Biochemist: The target is a DUF371 domain-containing protein from Salarchaeum: MEEVVHARGHENVSAEHASTFEVTTDDYLTPAGDCILAIDADRAPSDFSREFVDACQDTDSTITVVLETPDERVTITGSGHPDLAFENQRGHVGRTSTYVDDRTIMVDADAAAADLPRDFVTSLADGAPLTMALRVE

The starting nanobody, numbered sequentially along its chain, is: QVQLQESGGGLVQSGGSLRLSCAASRNISIFHYMGWYRQAPGNQRELVASISIKGYTYYVDSVKGRFTISRDIAENTVYLQMNSLNPEDTAVYYCKGTEYSDGEFYDYWGKGTQVTVSS

Predicted starting complex, target first:
């Protein structure tokens, strides 16, 4: 089961948040948004298919996020959770914890924004487009 | 199973212009990214410019303001307009397409076209 989101970086991307990463439909980013990797996402969690959402609502599910810019790919792996609602209309948040709100797309993630390669983050800060591909197994 | 063919390379004097074309054997709307890379002798292949499936363009600093990437979806072709060329732009230029299918990213490369800028 797969979902794909297209977004772009922004000059204020810092990716310094230690426990989360985020991709947002917002068309702006201030320096305070230190978990946000990309803006202008073409889809929100609420746009995902019911079949995909149902598959994510299980702690035994593995959720894989691939973040791709034109020159680099990064993979983040985590878990599903029964409380993943996929009802948020703005942001996709991956979490290294097990906390769930309506933005949360995965828990127990093996990386947060601060863990991403700095060359990857620099590309996003230069405005590189980002593809976020989600897979649940 | 996708073929990419570059054309438009050649010899040009410093300050001149060239337009590269990359023709695809299949619909280019399948590519999440298409782009141009270049490789000078003794160097690694480097990104020059990219265009995403949403039409977002991206350029490395050394070509910003001089090069323009574009595409014609109906003709399955990606272009690189290169203006204000200097000898440091001399390289083999490669077209790349990246597809996401069945949970995997696939890269397709053309065979390259030589660009030579003389002083």
């Amino acid at each position: 089961m797969e979902e794909v989101v297209h977004a772009r970086g922004h000059e204020n991307v810092s990716a310094e948040h230690a426990s989360t990463f985020e991709v947002t439909t917002d068309d702006y980013l201030t320096p305070a948004g230190d978990c946000i990797l990309a803006i202008d996402a073409d889809r929100a969690p609420s746009d995902f298919s019911r079949e995909f959402v149902d598959a994510c609502q299980d702690t035994d599910s593995t959720i894989t996020v691939v973040l791709e810019t034109p020159d680099e790919r990064v993979t983040i792996t985590g878990s599903g959770h029964p409380d993943l609602a996929f009802e948020n209309q703005r942001g996709h948040v991956g979490r290294t914890s097990t906390y769930v709100d309506d933005r949360t797309i995965m828990v127990d993630a093996d990386a947060a924004a601060a863990d991403l390669p700095r060359d990857f983050v620099t590309s996003l800060a230069d405005g590189a487009p980002l593809t976020m591909a989600l897979r649940v197994e | 199973q996708v073929q990419l063919q570059e054309s438009g390379g050649g010899l040009v004097q410093s300050g001149g212009s060239l337009r590269l074309s990359c023709a695809a054997s299949r619909n280019i709307s399948i590519f999440h990214y298409m782009g141009w890379y270049r490789q000078a002798p003794g160097n690694q292949r480097e990104l020059v410019a990219s265009i995403s499936i949403k039409g977002y363009t991206y350029y490395v600093d050394s070509v910003k303001g001089r090069f323009t990437i574009s595409r014609d979806i109906a003709e399955n072709t990606v272009y690189l307009q290169m203006n204000s060329l200097n000898p440091e732009d001399t390289a083999v230029y490669y077209c790349k397409g990246t597809e996401y299918s069945d949970g995997e990213f696939y890269d397709y490369w053309g065979k390259g076209t030589q660009v030579t800028v003389s002083s």

Structural biologist: Every structure and binding effect here is predicted by computation, not measured in a laboratory.

Biochemist: The first step puts aspartate in place of the binder's Lys54, in CDR2, which touches the target's His6 and forms a salt bridge with Asp42. Is that a help, a hindrance, or neither?

Structural biologist: Neither, by prediction, so the starting design remains our template. Aspartate gives up those contacts but pairs with the target's Arg8. With both charges nearby, one salt bridge probably substitutes for another.

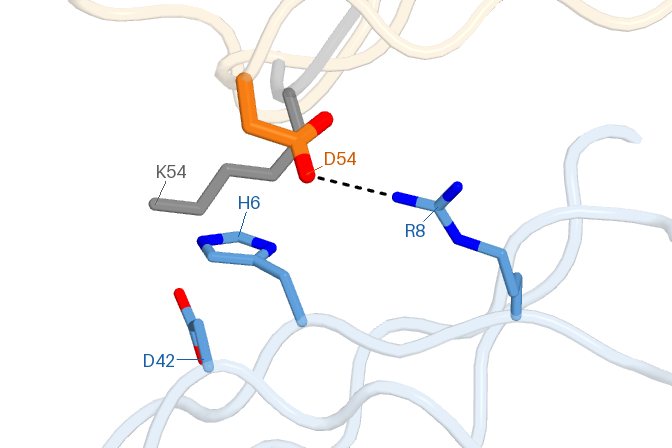
Aspartate in place of Lys54 near His6, Arg8 and Asp42, with the old side chain gray, the new one orange and target residues blue. The close-ups each come from a single predicted structure, whose polar contacts are dashed; a bond that most other predictions lack is treated as absent in the text.

Biochemist: Give me a verdict on tryptophan in place of Tyr56, which rests against the target's Arg8 from CDR2: tighter, looser, or the same?

Structural biologist: Predicted tighter, and this becomes the template. Tryptophan keeps Arg8 and also reaches the target's His6, Ala7, Asp40 and Pro129. Its broader ring system seems to cover surface that tyrosine leaves open.

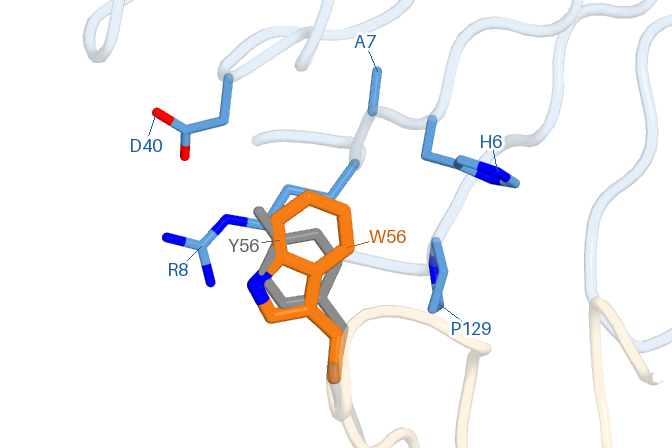
Tryptophan in place of Tyr56, with the target's His6, Ala7, Arg8, Asp40 and Pro129.

Biochemist: Now phenylalanine in place of Ser29, a CDR1 residue with no lasting target contact, together with tyrosine in place of that wide-reaching Trp56. Is the pair an upgrade?

Structural biologist: No, a predicted downgrade, and the template stands. Phe29 finds no stable contact, while Tyr56 retains only the target's Arg8 and Pro129. The smaller ring is the likely cause, given the previous step, though Phe29 could contribute.

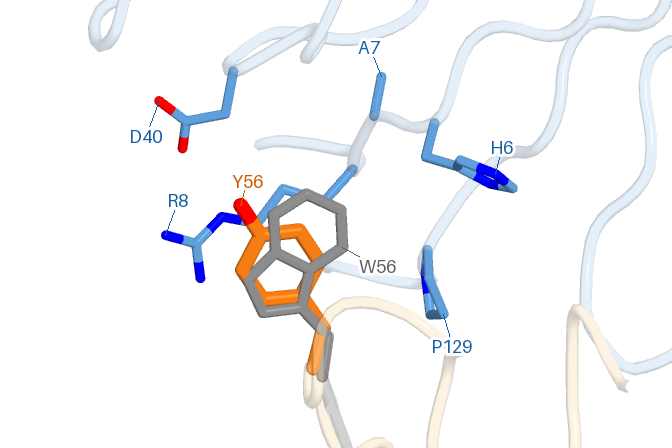
Tyrosine in place of Trp56, with the target's His6, Ala7, Arg8, Asp40 and Pro129.

Biochemist: Next, leucine in place of Ser29 and phenylalanine in place of Tyr33, also in CDR1. The tyrosine lies against the target's Glu68, Thr69, Pro70, Pro129 and Thr131, hydrogen-bonding to backbone there and to Thr131. Should I expect binding to stay intact or change?

Structural biologist: Expect a change for the better, and both mutations enter the template. Phe33 loses the hydrogen bonds but keeps the packing and adds the target's Leu130, while the binder's His32 shifts from His6 to Glu68 and Thr131. Perhaps this site prefers a nonpolar ring. Leu29 makes no consistent contact, but the credit cannot be divided.

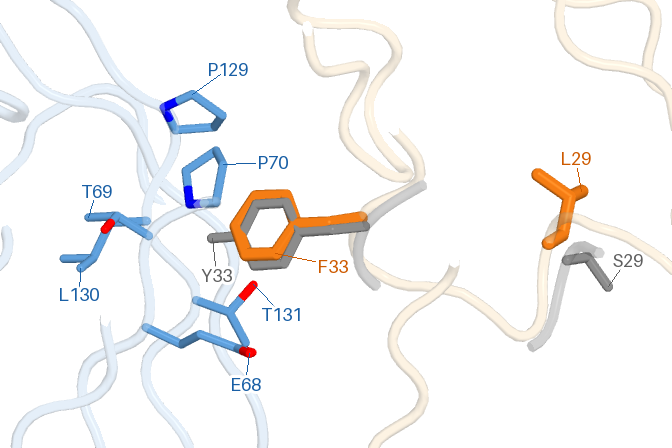
Phenylalanine in place of Tyr33 and leucine in place of Ser29, with the target's Glu68, Thr69, Pro70 and Pro129 to Thr131.

Biochemist: Does serine in place of Asp102, which only grazes the target's Glu2 from CDR3, help, hinder, or neither?

Structural biologist: Neither, really, in the predictions, so Asp102 stays. Serine is just as marginal against Glu2, which may explain why removing the negative charge matters so little.

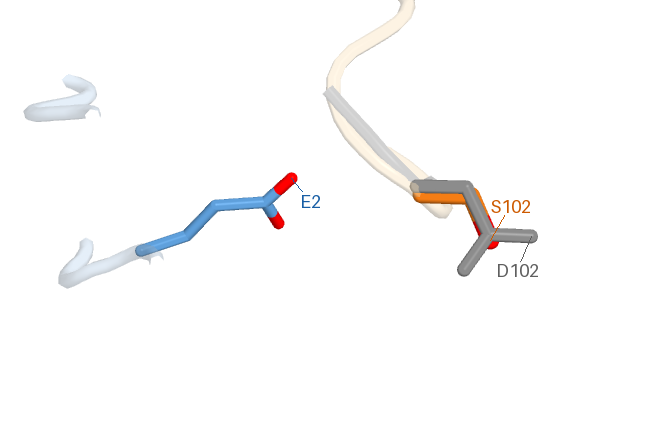
Serine in place of Asp102, near the target's Glu2.

Biochemist: Take aspartate in place of Tyr58. This CDR2 ring lies along the target's loop from Asp126 to Pro129 and hydrogen-bonds to Asp126. Tighter, looser, or the same?

Structural biologist: Much looser, as modelled, and we keep Tyr58. Of that loop, aspartate touches only Ala128. It probably suffers both from losing the ring's broad contact and from bringing negative charge toward Asp126.

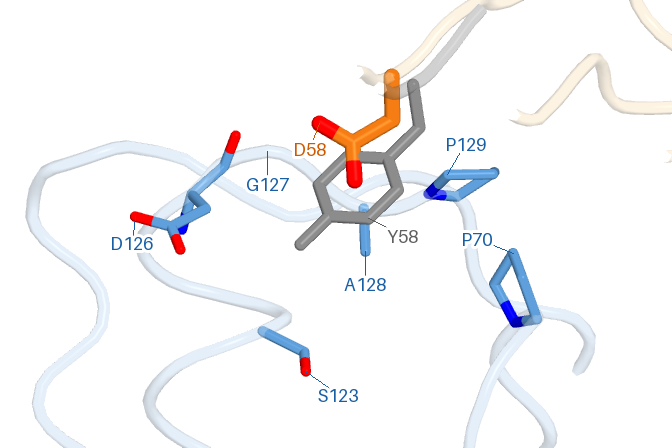
Aspartate in place of Tyr58, with the target's Pro70, Ser123 and Asp126 to Pro129.

Biochemist: Is valine in place of Phe33, the ring between the target's Pro70 and Pro129 segments, an upgrade?

Structural biologist: No, a computed downgrade, so Phe33 stays. Valine merely brushes the target's Glu68, and the rest of that packing disappears. Being hydrophobic is apparently insufficient without the length to fill the site.

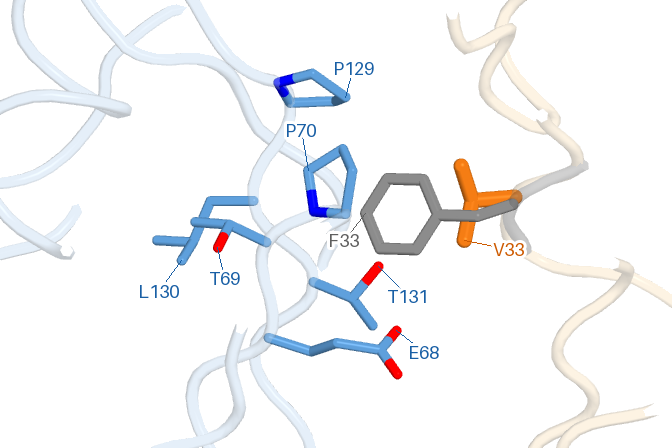
Valine in place of Phe33, with the target's Glu68, Thr69, Pro70 and Pro129 to Thr131.

Biochemist: This step combines glycine in place of Ser52, which touches the target's Pro129 from CDR2, with leucine in place of Gly103, whose CDR3 backbone hydrogen-bonds to the target's Glu2. Does that leave binding intact or change it?

Structural biologist: The predicted change is for the worse, and neither mutation is kept. Gly52 hardly reaches Pro129, and Leu103 leans on the target's Glu2 and Arg135 without the backbone bond. Either loss could be responsible.

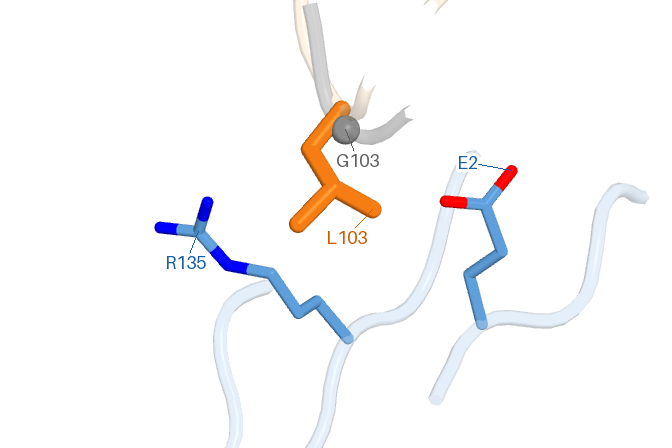
Leucine in place of Gly103, with the target's Glu2 and Arg135.

Biochemist: What about glutamate in place of His32, in CDR1? The histidine touches the target's Thr131 and hydrogen-bonds to Glu68. A help, a hindrance, or neither?

Structural biologist: A predicted help, and Glu32 joins the template. It leaves Glu68 and hydrogen-bonds to the target's His6 and Thr131, both plausible donors for a carboxylate. CDR3 may contribute too: the binder's Tyr100 gains a hydrogen bond to Glu2, and its Glu104 a salt bridge with Arg135.

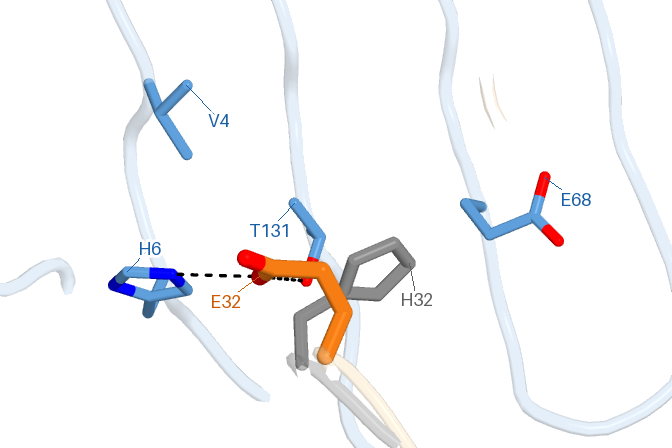
Glutamate in place of His32, with the target's Val4, His6, Glu68 and Thr131.

Biochemist: Your verdict on arginine in place of Ser52, the small residue against the target's Pro129: tighter, looser, or the same?

Structural biologist: Predicted far looser, so serine stays. Arginine touches the target's His6 and Pro129 and hydrogen-bonds to the backbone of Ala7 and Leu130. However, the binder's Phe33 loses Leu130, and its Lys54 and Trp56 lose His6. I suspect it crowds its neighbors and buries a charge, outweighing the new bonds.

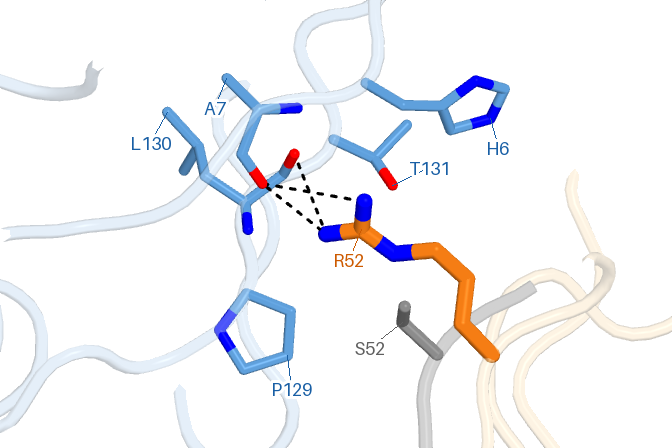
Arginine in place of Ser52, with the target's His6, Ala7 and Pro129 to Thr131.

Biochemist: Is threonine in place of Ser50, which meets the target's Pro70 from CDR2, an upgrade?

Structural biologist: More of a sidegrade, computationally, and the template is unchanged. Threonine also meets Pro70, while the binder's Trp56 slips off Pro129. The extra methyl group seems to fit without offering much.

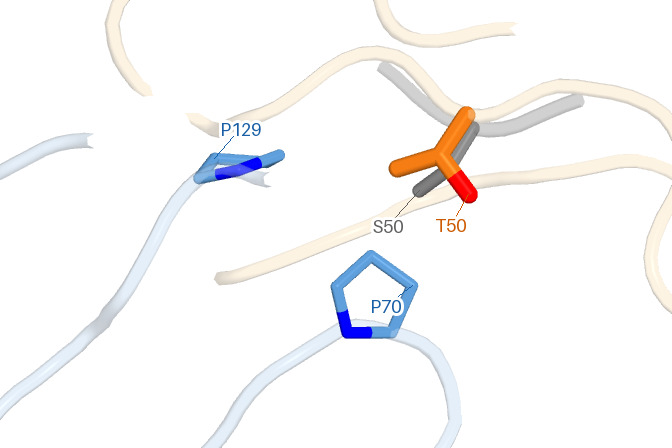
Threonine in place of Ser50, with the target's Pro70 and Pro129.

Biochemist: Consider lysine in place of Trp56, which spreads across the target's Arg8 patch, plus asparagine in place of Asp102, at the fringe by Glu2. Should binding stay intact or change?

Structural biologist: Expect it to change for the worse; both are dropped. Lysine loses the tryptophan's packing and sets a positive charge beside Arg8, while Asn102 still only skims Glu2. Serine was tolerated at 102, so I suspect the lysine, though this step does not isolate it.

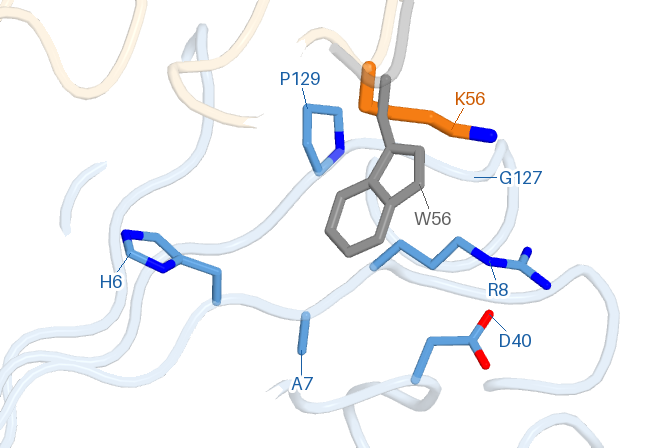
Lysine in place of Trp56, with the target's His6, Ala7, Arg8, Asp40, Gly127 and Pro129.

Biochemist: Is methionine in place of Tyr59, a CDR2 residue in faint contact with the target's Asp126, a help, a hindrance, or neither?

Structural biologist: Neither, the predictions say, and Tyr59 remains. Methionine has no persistent target contact, but there was probably little to lose here.

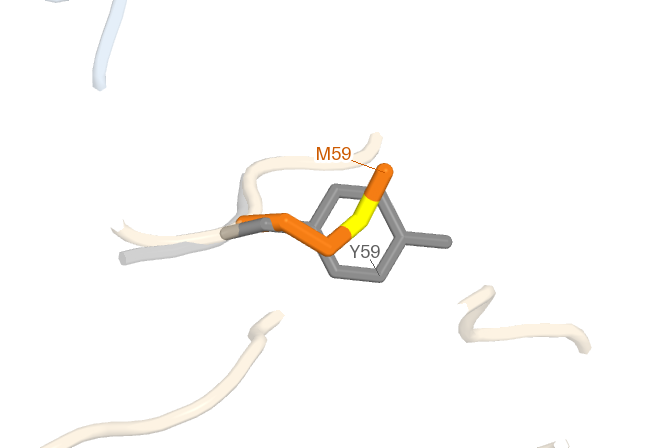
Methionine in place of Tyr59, with no target residue close enough to be drawn.

Biochemist: And alanine in place of Gly103, whose backbone now hydrogen-bonds to the target's Glu2 and Arg135? Tighter, looser, or the same?

Structural biologist: Predicted about the same, so glycine stays. Alanine loses the bond to Arg135 but preserves the one to Glu2, suggesting room for a small side chain.

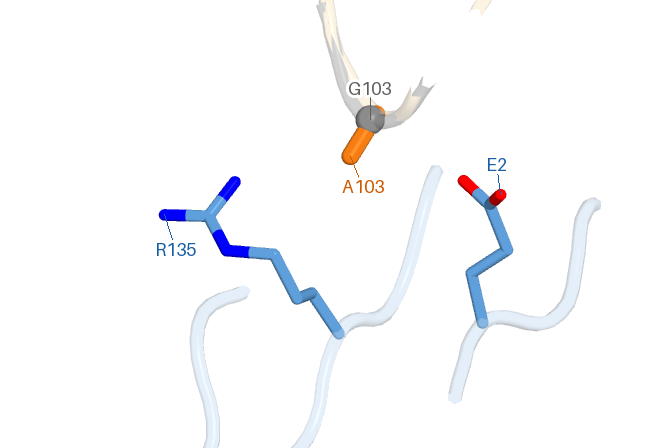
Alanine in place of Gly103, with the target's Glu2 and Arg135.

Biochemist: Is tryptophan in place of Tyr100 an upgrade? That CDR3 tyrosine covers the target's Glu2, Val4 and Ala133 and hydrogen-bonds to Glu2.

Structural biologist: No, a predicted sidegrade, and we keep tyrosine. Tryptophan preserves those contacts and adds the target's Val66, while the binder's Trp56 loses Asp40. Either ring appears adequate here.

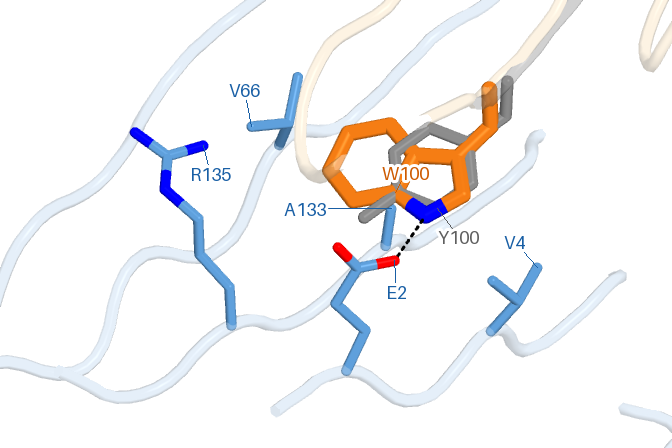
Tryptophan in place of Tyr100, with the target's Glu2, Val4, Val66, Ala133 and Arg135.

Biochemist: Which design comes out best overall?

Structural biologist: The template carrying Leu29, Glu32, Phe33 and Trp56. It is predicted to bind far better than the starting nanobody, with a confidently modelled interface: QVQLQESGGGLVQSGGSLRLSCAASRNILIFEFMGWYRQAPGNQRELVASISIKGWTYYVDSVKGRFTISRDIAENTVYLQMNSLNPEDTAVYYCKGTEYSDGEFYDYWGKGTQVTVSS

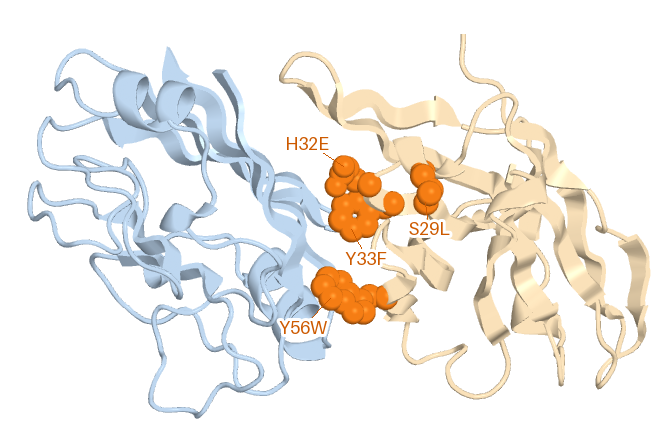
The final complex, with the target pale blue, the binder pale orange and side chains that differ from the start as orange spheres.

Biochemist: So what does this target want from a binder?

Structural biologist: The predictions favor aromatic rings around the target's Pro129: the binder's Phe33 reaching across to Pro70, Trp56 extending over His6 to Arg8, and Tyr58 along the Asp126 loop. They favor glutamate at 32, facing the target's His6 and Thr131, and serine at 52.

In CDR3, either tyrosine or tryptophan suits position 100, and glycine or alanine suits 103. The binder's Phe105 also lies across the target's Val66, Glu68, Arg73, Thr131 and Ala133, though no step tests it. Positions 50, 54, 59 and 102 tolerate the substitutions tried, and Leu29's own contribution is unresolved.

The predictions argue against shrinking the rings at 33, 56 and 58, and above all against aspartate at 58 or a bulky, charged arginine at 52.